# Minibinder variants against a bacterial four helix bundle protein

Target, a bacterial four helix bundle protein: MSDIAIKFHKGLTQKKWAEFSLYEQLGNIGSEVGRALKWKGKDKKIFESAVLRALELFDLTMEDSRWLGRLREIGRAREVFLDAISEKREYQGSLEGLEKYFYQFAVFAQRQHCV

Starting binder: GMKELFESYKSFMREQAEALMEATEDPEERIVIKKDVDNQLDIAEDYLNKGNYPVMLMAMLIYLSVMIEIFEESGLYENAGKLEEMKKIVDSN

A model of the two together, with the target as the first chain:
């Protein structure tokens, strides 16, 4: 197993990240998206840090072999995120819309096996 | 078109959500499942109505992938298979 350099999440490893379900991984990405939304236009350093942290989690998620059949949609989510923070806004999306979307996966993560 | 695809997805996902709710004993968890599905469908429908088809498809595919995982964790493998079939249909667009 190769070690990927994890720069922005102290204590995180690929092994630990792979212990999370897809909806938990997406919920964690959503946390960083929310930080980007909170600080956009208010603190450039915090905003850029949140963007880099979100991209790191996207990259870790896309390197999780469990999701090989789902990489197209996960990769598009990454591109939609990058578009939402750009001035051109090709997808007409917003960080607020993306935060709301990703938040639902954190809600799923709170549910245990109910069946 | 995209509207027909979304309406098919919407009807299908509501059916799957009801199957998950029927398999769930906790009434409060059933409410959460219902709310989550409705919220996800509303988000995708908003993108449909704005003509933002790449983001609409992304939202639908990711939610399908999450639901497949949830159904597999719940032991509902036949439903998970149906979700994979719907995902292939959406992926082909």
């Amino acid at each position: 197993m190769s070690d990927i350099a994890i720069k922005f999440h102290k204590g995180l490893t690929q092994k630990k990240w792979a212990e999370f379900s897809l909806y938990e991984q997406l919920g964690n990405i959503g946390s960083e998206v929310g930080r980007a939304l909170k600080w956009k236009g208010k603190d450039k350093k915090i905003f850029e840090s949140a963007v880099l942290r979100a991209l790191e989690l996207f990259d870790l998620t896309m390197e999780d072999s469990r999701w090989l059949g789902r990489l197209r949609e996960i990769g598009r989510a990454r591109e939609v995120f990058l578009d939402a923070i750009s001035e051109k806004r090709e997808y007409q999306g917003s960080l607020e819309g993306l935060e709301k979307y990703f938040y639902q996966f954190a809600v799923f993560a709170q549910r245990q096996h109910c069946v | 078109g995209m509207k027909e695809l979304f309406e098919s997805y919407k009807s299908f996902m509501r059916e799957q959500a009801e199957a998950l709710m029927e398999a769930t004993e906790d009434p409060e968890e059933r409410i959460v499942i219902k709310k989550d599905v409705d919220n996800q469908l509303d988000i995708a429908e908003d993108y449909l109505n704005k003509g933002n088809y790449p983001v609409m498809l992304m939202a639908m595919l990711i939610y399908l992938s999450v639901m497949i995982e949830i159904f597999e964790e719940s032991g509902l493998y036949e439903n998970a298979g149906k979700l994979e079939e719907m995902k292939k249909i959406v992926d082909s667009n």

The structures and outcomes described here were all computed, with no affinity measurements behind them.

## Ile33Trp and Asn52Lys

Ile33Trp with Asn52Lys was inferior to the start by the score. On binder helix 2, Trp33 reached target Phe108, where isoleucine had made no lasting contact. In the following loop, Lys52 lost asparagine's packing and hydrogen bond to the backbone at target Tyr91. That loss may have outweighed the new aromatic contact, though neither edit was tested alone.

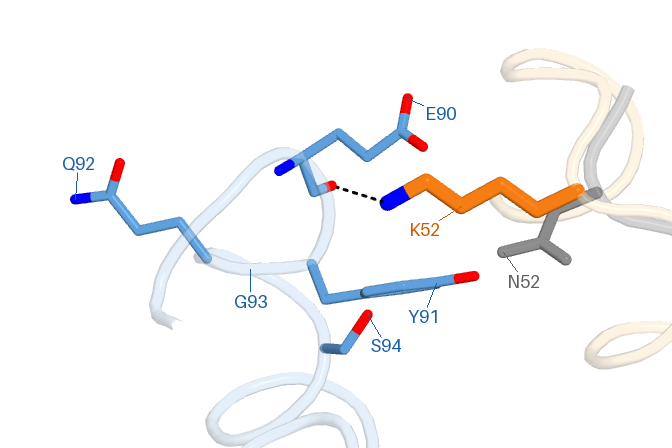
Asn52Lys, with the old side chain gray, the new one orange and target residues Glu90 to Ser94 blue. Each close-up shows one of several predicted models, with close polar atoms joined by dashes; the text follows the consensus of the predictions, so the two can differ.

## Ala23Met and Leu61His

Pairing Ala23Met with Leu61His gave a design far inferior to the start, with no reliable predicted complex. Binder Ala23, on helix 1, had lacked a stable target contact, whereas Leu61, on helix 3, had rested against target Glu73. Placing polar histidine in the interface was therefore the likelier cause.

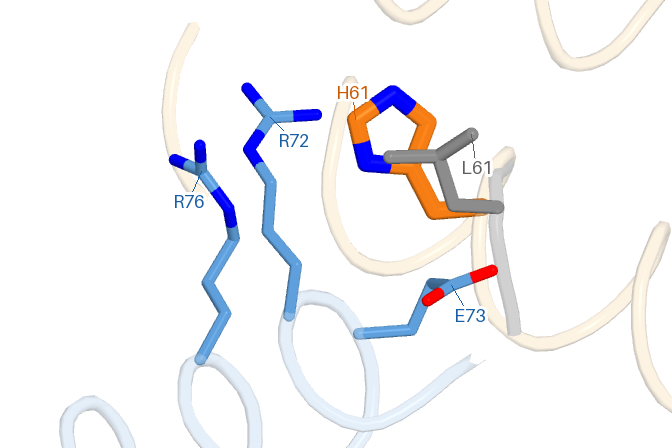
Leu61His beside target Arg72, Glu73 and Arg76.

## Tyr63Leu and Asp91Arg

By the score, Tyr63Leu with Asp91Arg was far inferior to the start. On helix 3, Leu63 gave up tyrosine's contact with target Phe105, though its backbone bonded to target Tyr101. In the binder's tail, Arg91 formed a salt bridge with target Glu73 but brought positive charge beside target Arg72. Binder Glu84 also lost its bridge to target Arg70. Either packing or charge could have been responsible.

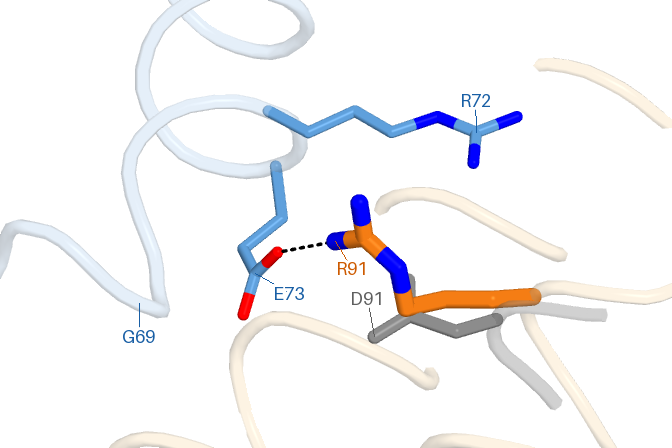
Asp91Arg near target Gly69, Arg72 and Glu73.

## Gln40Met and Glu73Lys

Gln40Met with Glu73Lys was superior by the score and became the running best. On helix 2, Gln40 had touched only target Tyr101, while Met40 also reached target Gln104 and Phe105. A flexible, nonpolar side chain plausibly suited this aromatic patch. On helix 3, binder Lys73 lost glutamate's hydrogen bond to target Tyr23 and only grazed target Ser21. The two contributions were not separated.

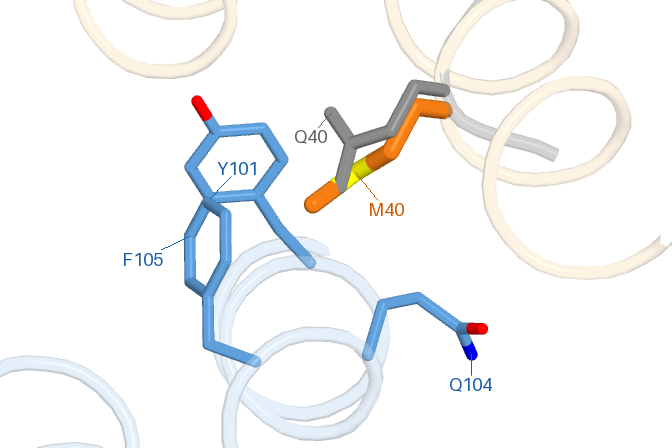
Gln40Met with target Tyr101, Gln104 and Phe105.

## Glu28Ala and Leu61His

The design with Glu28Ala and Leu61His was far inferior to the running best and could not be placed reliably on the target. Alanine removed a helix 2 carboxylate that had paired with target Arg111. Both designs containing His61 had now fared alike, suggesting that leucine's fit against target Glu73 mattered.

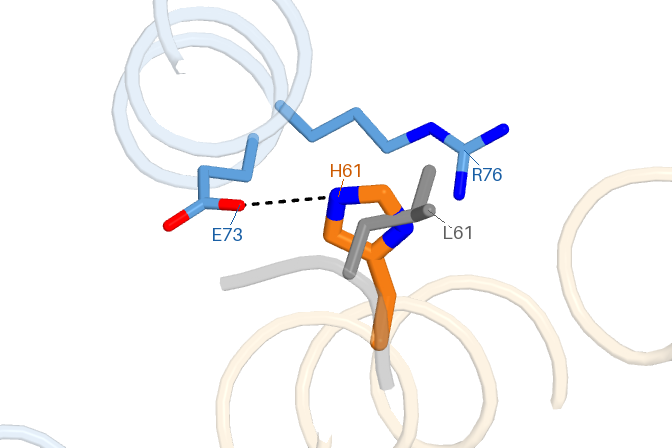
Leu61His next to target Glu73 and Arg76.

## Glu28Ser and Ala59Phe

Glu28Ser and Ala59Phe together proved superior by the score, and both were carried forward. Ser28 gave up the salt bridge to target Arg111, so that pairing appeared dispensable. On helix 3, Phe59 kept alanine's packing and backbone hydrogen bond with target Tyr101 and extended to target Leu98. Binder Ile62 shifted from target Tyr101 to Phe102, and binder Asn52 gained a bond to the backbone of target Gln92. Fuller packing may have helped, but the gain belonged to the pair.

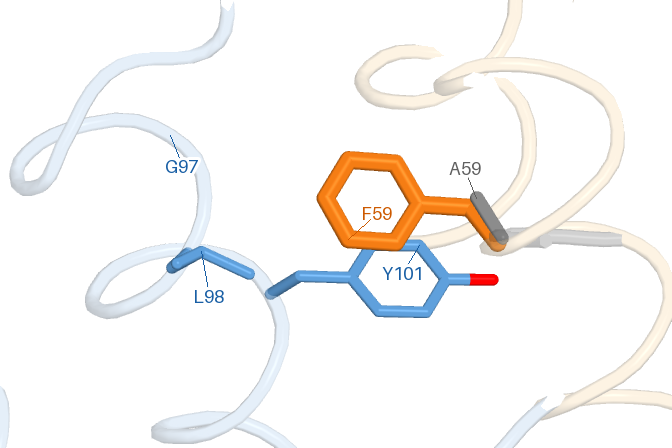
Ala59Phe beside target Gly97, Leu98 and Tyr101.

## Phe59Thr and Ile68Gln

Phe59Thr with Ile68Gln was far inferior to the running best, leaving no dependable binding arrangement. Both helix 3 edits replaced hydrophobic side chains with polar ones. Phe59 had lain against target Leu98 and Tyr101, and Ile68 against target Arg70, so the cost could have arisen at either site.

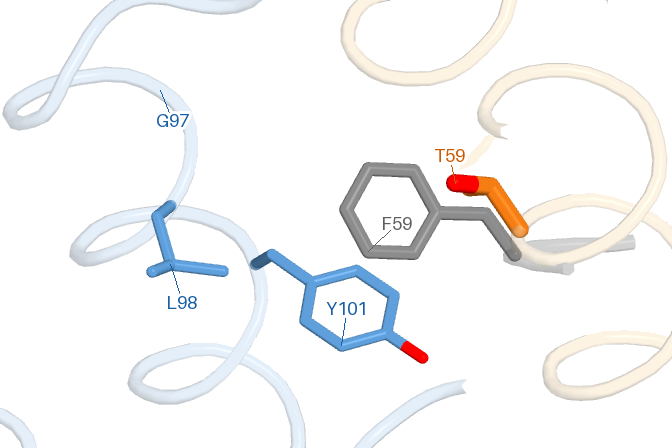
Phe59Thr near target Gly97, Leu98 and Tyr101.

## Ile43Tyr and Ser74Lys

Combining Ile43Tyr and Ser74Lys made the design inferior by the score. On helix 2, Tyr43 met target Lys100 and Tyr101 just as isoleucine had. Position 74, on helix 3, held no persistent target contact before or after. The contacts did not explain the decline.

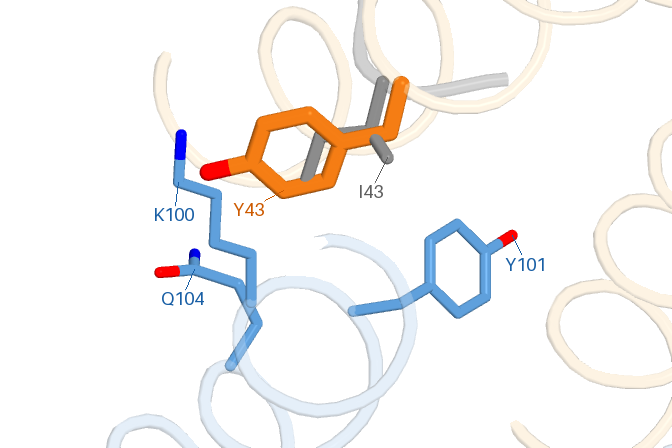
Ile43Tyr with target Lys100, Tyr101 and Gln104.

## Leu61Ile and Glu69Leu

Against the running best, Leu61Ile with Glu69Leu was far inferior. Ile61 still touched target Glu73. Further along helix 3, Leu69 contacted target Leu22, Trp67 and Arg70 but could not replace glutamate's hydrogen bond to the Leu22 backbone. Binder Lys87 also lost its bond to the backbone of target Gly69. Those polar losses offered one explanation, and isoleucine's different branching another.

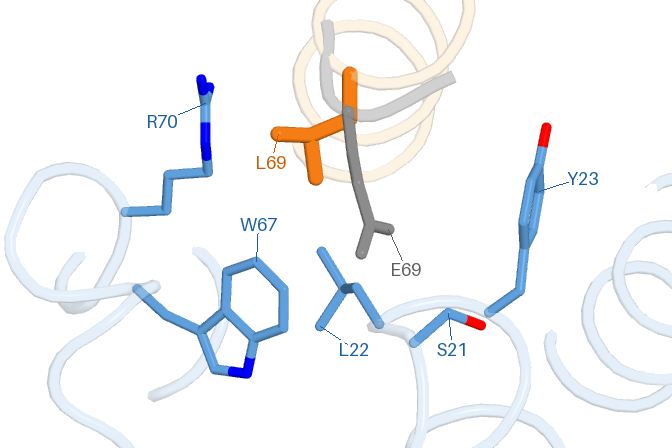
Glu69Leu among target Ser21, Leu22, Tyr23, Trp67 and Arg70.

## Asp36Ile and Asp91Pro

Asp36Ile with Asp91Pro was superior by the score and took over as the running best. On helix 2, Ile36 kept aspartate's contact with target Phe108, presumably offering the ring a better, nonpolar partner. Pro91 made no lasting contact, shedding both a salt bridge to target Arg72 and a like-charge approach to target Glu73. Binder Ser92 now lay against that arginine. Either edit could have supplied the benefit.

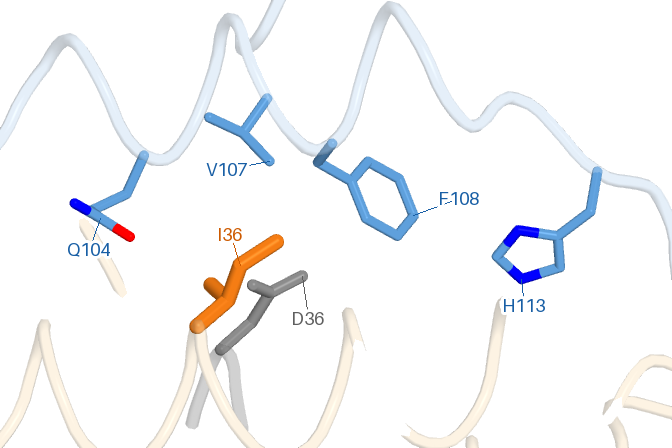
Asp36Ile near target Gln104, Val107, Phe108 and His113.

## Asn52Tyr and Val66Lys

The Asn52Tyr and Val66Lys design was far inferior by the score, and its placement on the target was uncertain. On helix 3, Val66 had nestled among target Leu22, Tyr23 and Phe105, where burying a charge would probably be costly. The loop edit also removed the amide that had bonded to the backbone of target Tyr91 and Gln92.

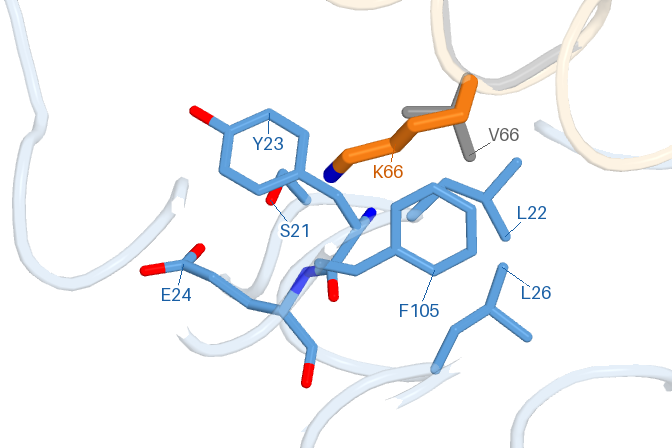
Val66Lys, laid onto the earlier design's pose, near target Leu22, Tyr23, Leu26 and Phe105.

## Glu29Gln and Ser92Arg

Glu29Gln with Ser92Arg scored about level with the running best and was not kept. On helix 2, Gln29 preserved the contact with target Arg111 and added a hydrogen bond to target Gln112. In the tail, Arg92 still touched target Arg72 but set like charges together. The effects may have cancelled, or both been small.

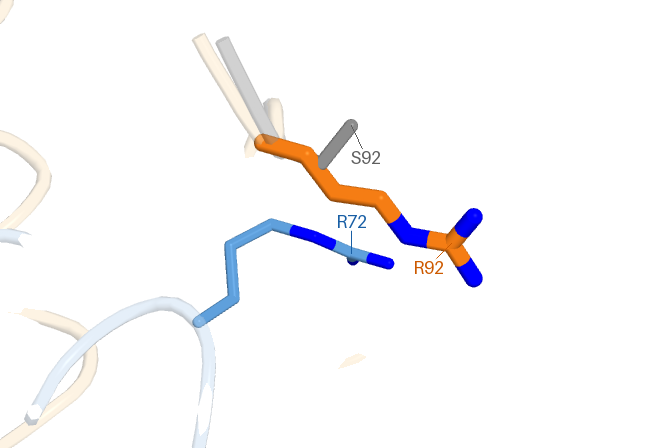
Ser92Arg beside target Arg72.

## Leu20Ser and Asn52Ile

Leu20Ser and Asn52Ile left the score essentially unchanged, and neither was retained. Position 20, on helix 1, had no stable target contact with either side chain. Ile52 exchanged asparagine's two hydrogen bonds for packing against target Gln92, while binder Tyr47 picked up target Ser94 and Gly97. Those bonds thus seemed replaceable, at least when other contacts formed.

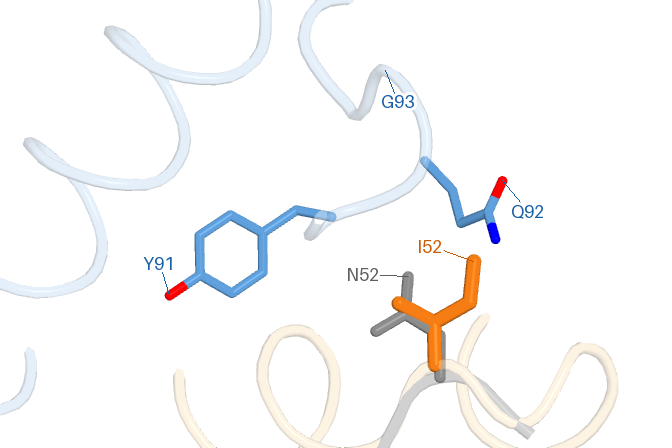
Asn52Ile with target Tyr91, Gln92 and Gly93.

## Phe59Trp and Ser92Asp

By the score, Phe59Trp with Ser92Asp was inferior to the running best. Trp59 kept phenylalanine's contacts and reached target Phe102, which binder Ile62 ceased to touch. Asp92 added a salt bridge to target Arg72 and a backbone hydrogen bond to target Arg76. The larger ring may have crowded its neighbour, but the contacts gave no clear explanation.

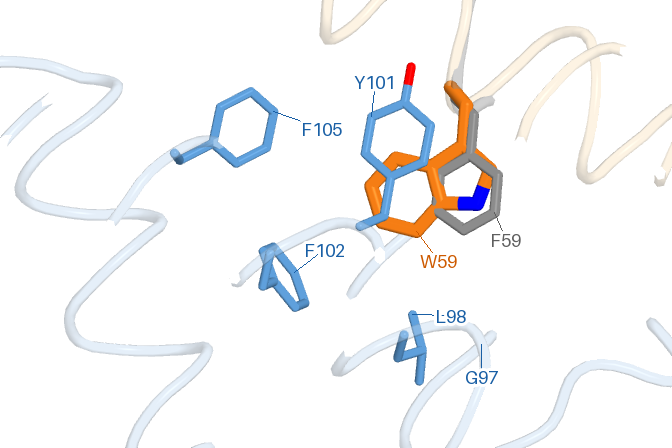
Phe59Trp among target Leu98, Tyr101, Phe102 and Phe105.

## Ile36Val and Phe59Ala

Ile36Val with Phe59Ala was roughly equal to the running best, which stayed in place. Val36 held target Phe108 and added target Val107. Ala59 lost target Leu98 but kept Tyr101, and binder Ile62 moved back to that tyrosine. Phenylalanine was evidently not essential here, although valine may have offset its removal.

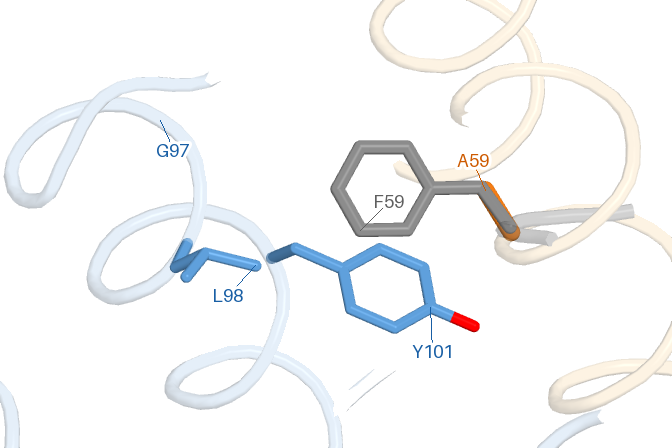
Phe59Ala beside target Gly97, Leu98 and Tyr101.

## Thr24Leu and Met58Gln

Thr24Leu plus Met58Gln was far inferior by the score and yielded no trustworthy complex. Binder Thr24, in a loop, had made no consistent target contact, while Met58, on helix 3, had lain across target Arg76, Ala77 and Val80. Glutamine is similar in length, so its polarity was the likelier problem on this largely nonpolar surface.

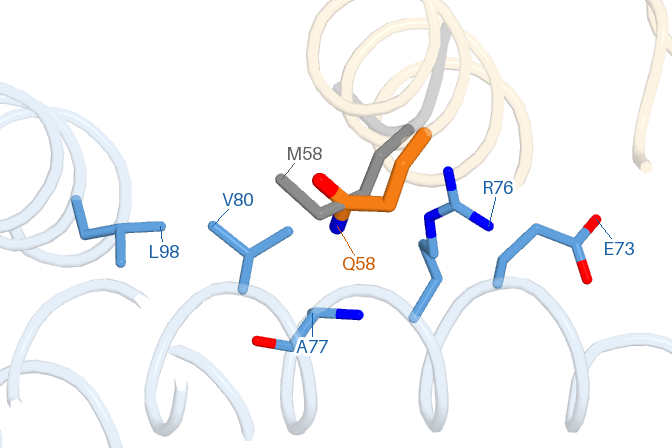
Met58Gln near target Arg76, Ala77 and Val80.

## Glu28Ser, Asp36Ile, Gln40Met, Ala59Phe, Glu73Lys and Asp91Pro

The best design overall carried these six edits. It was far superior to the start by the score, and its interface was predicted with confidence.

Final binder: GMKELFESYKSFMREQAEALMEATEDPSERIVIKKIVDNMLDIAEDYLNKGNYPVMLMFMLIYLSVMIEIFEKSGLYENAGKLEEMKKIVPSN

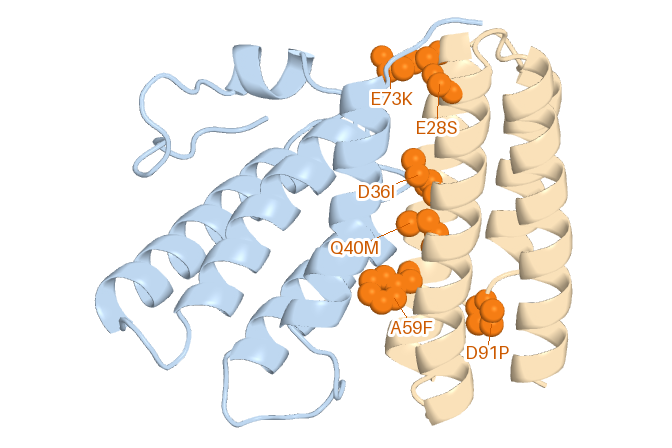
The whole final complex, with the target pale blue, the binder pale orange and side chains that differ from the start as orange spheres.

## What the predictions favored

The predictions favored a hydrophobic face on binder helices 2 and 3, though paired edits left individual preferences as inferences. On helix 2, this meant isoleucine or valine at 36 against target Phe108, Met40 against target Tyr101 and Phe105, and retaining Ile43. On helix 3, it meant Met58 against target Ala77 and Val80, Leu61 beside target Glu73, Ile62 and Val66 around target Phe105, and Ile68 along target Arg70. Position 59 accepted phenylalanine or alanine.

Around that face, the best design kept binder Glu69 bonded to the backbone of target Leu22 and Tyr23, binder Glu84 paired with target Arg70, and binder Ser65 and Lys87 engaging target Glu73. Position 52 accepted asparagine or isoleucine, and uncharged proline suited position 91, near the opposite charges of target Arg72 and Glu73.

The predictions ran strongly against designs with polar or charged replacements at binder positions 58, 59, 61, 66 or 68, leucine at 69, or arginine at 91. Designs with Lys52, Tyr43 or Trp59 were also inferior, and added contacts alone did not guarantee a superior design.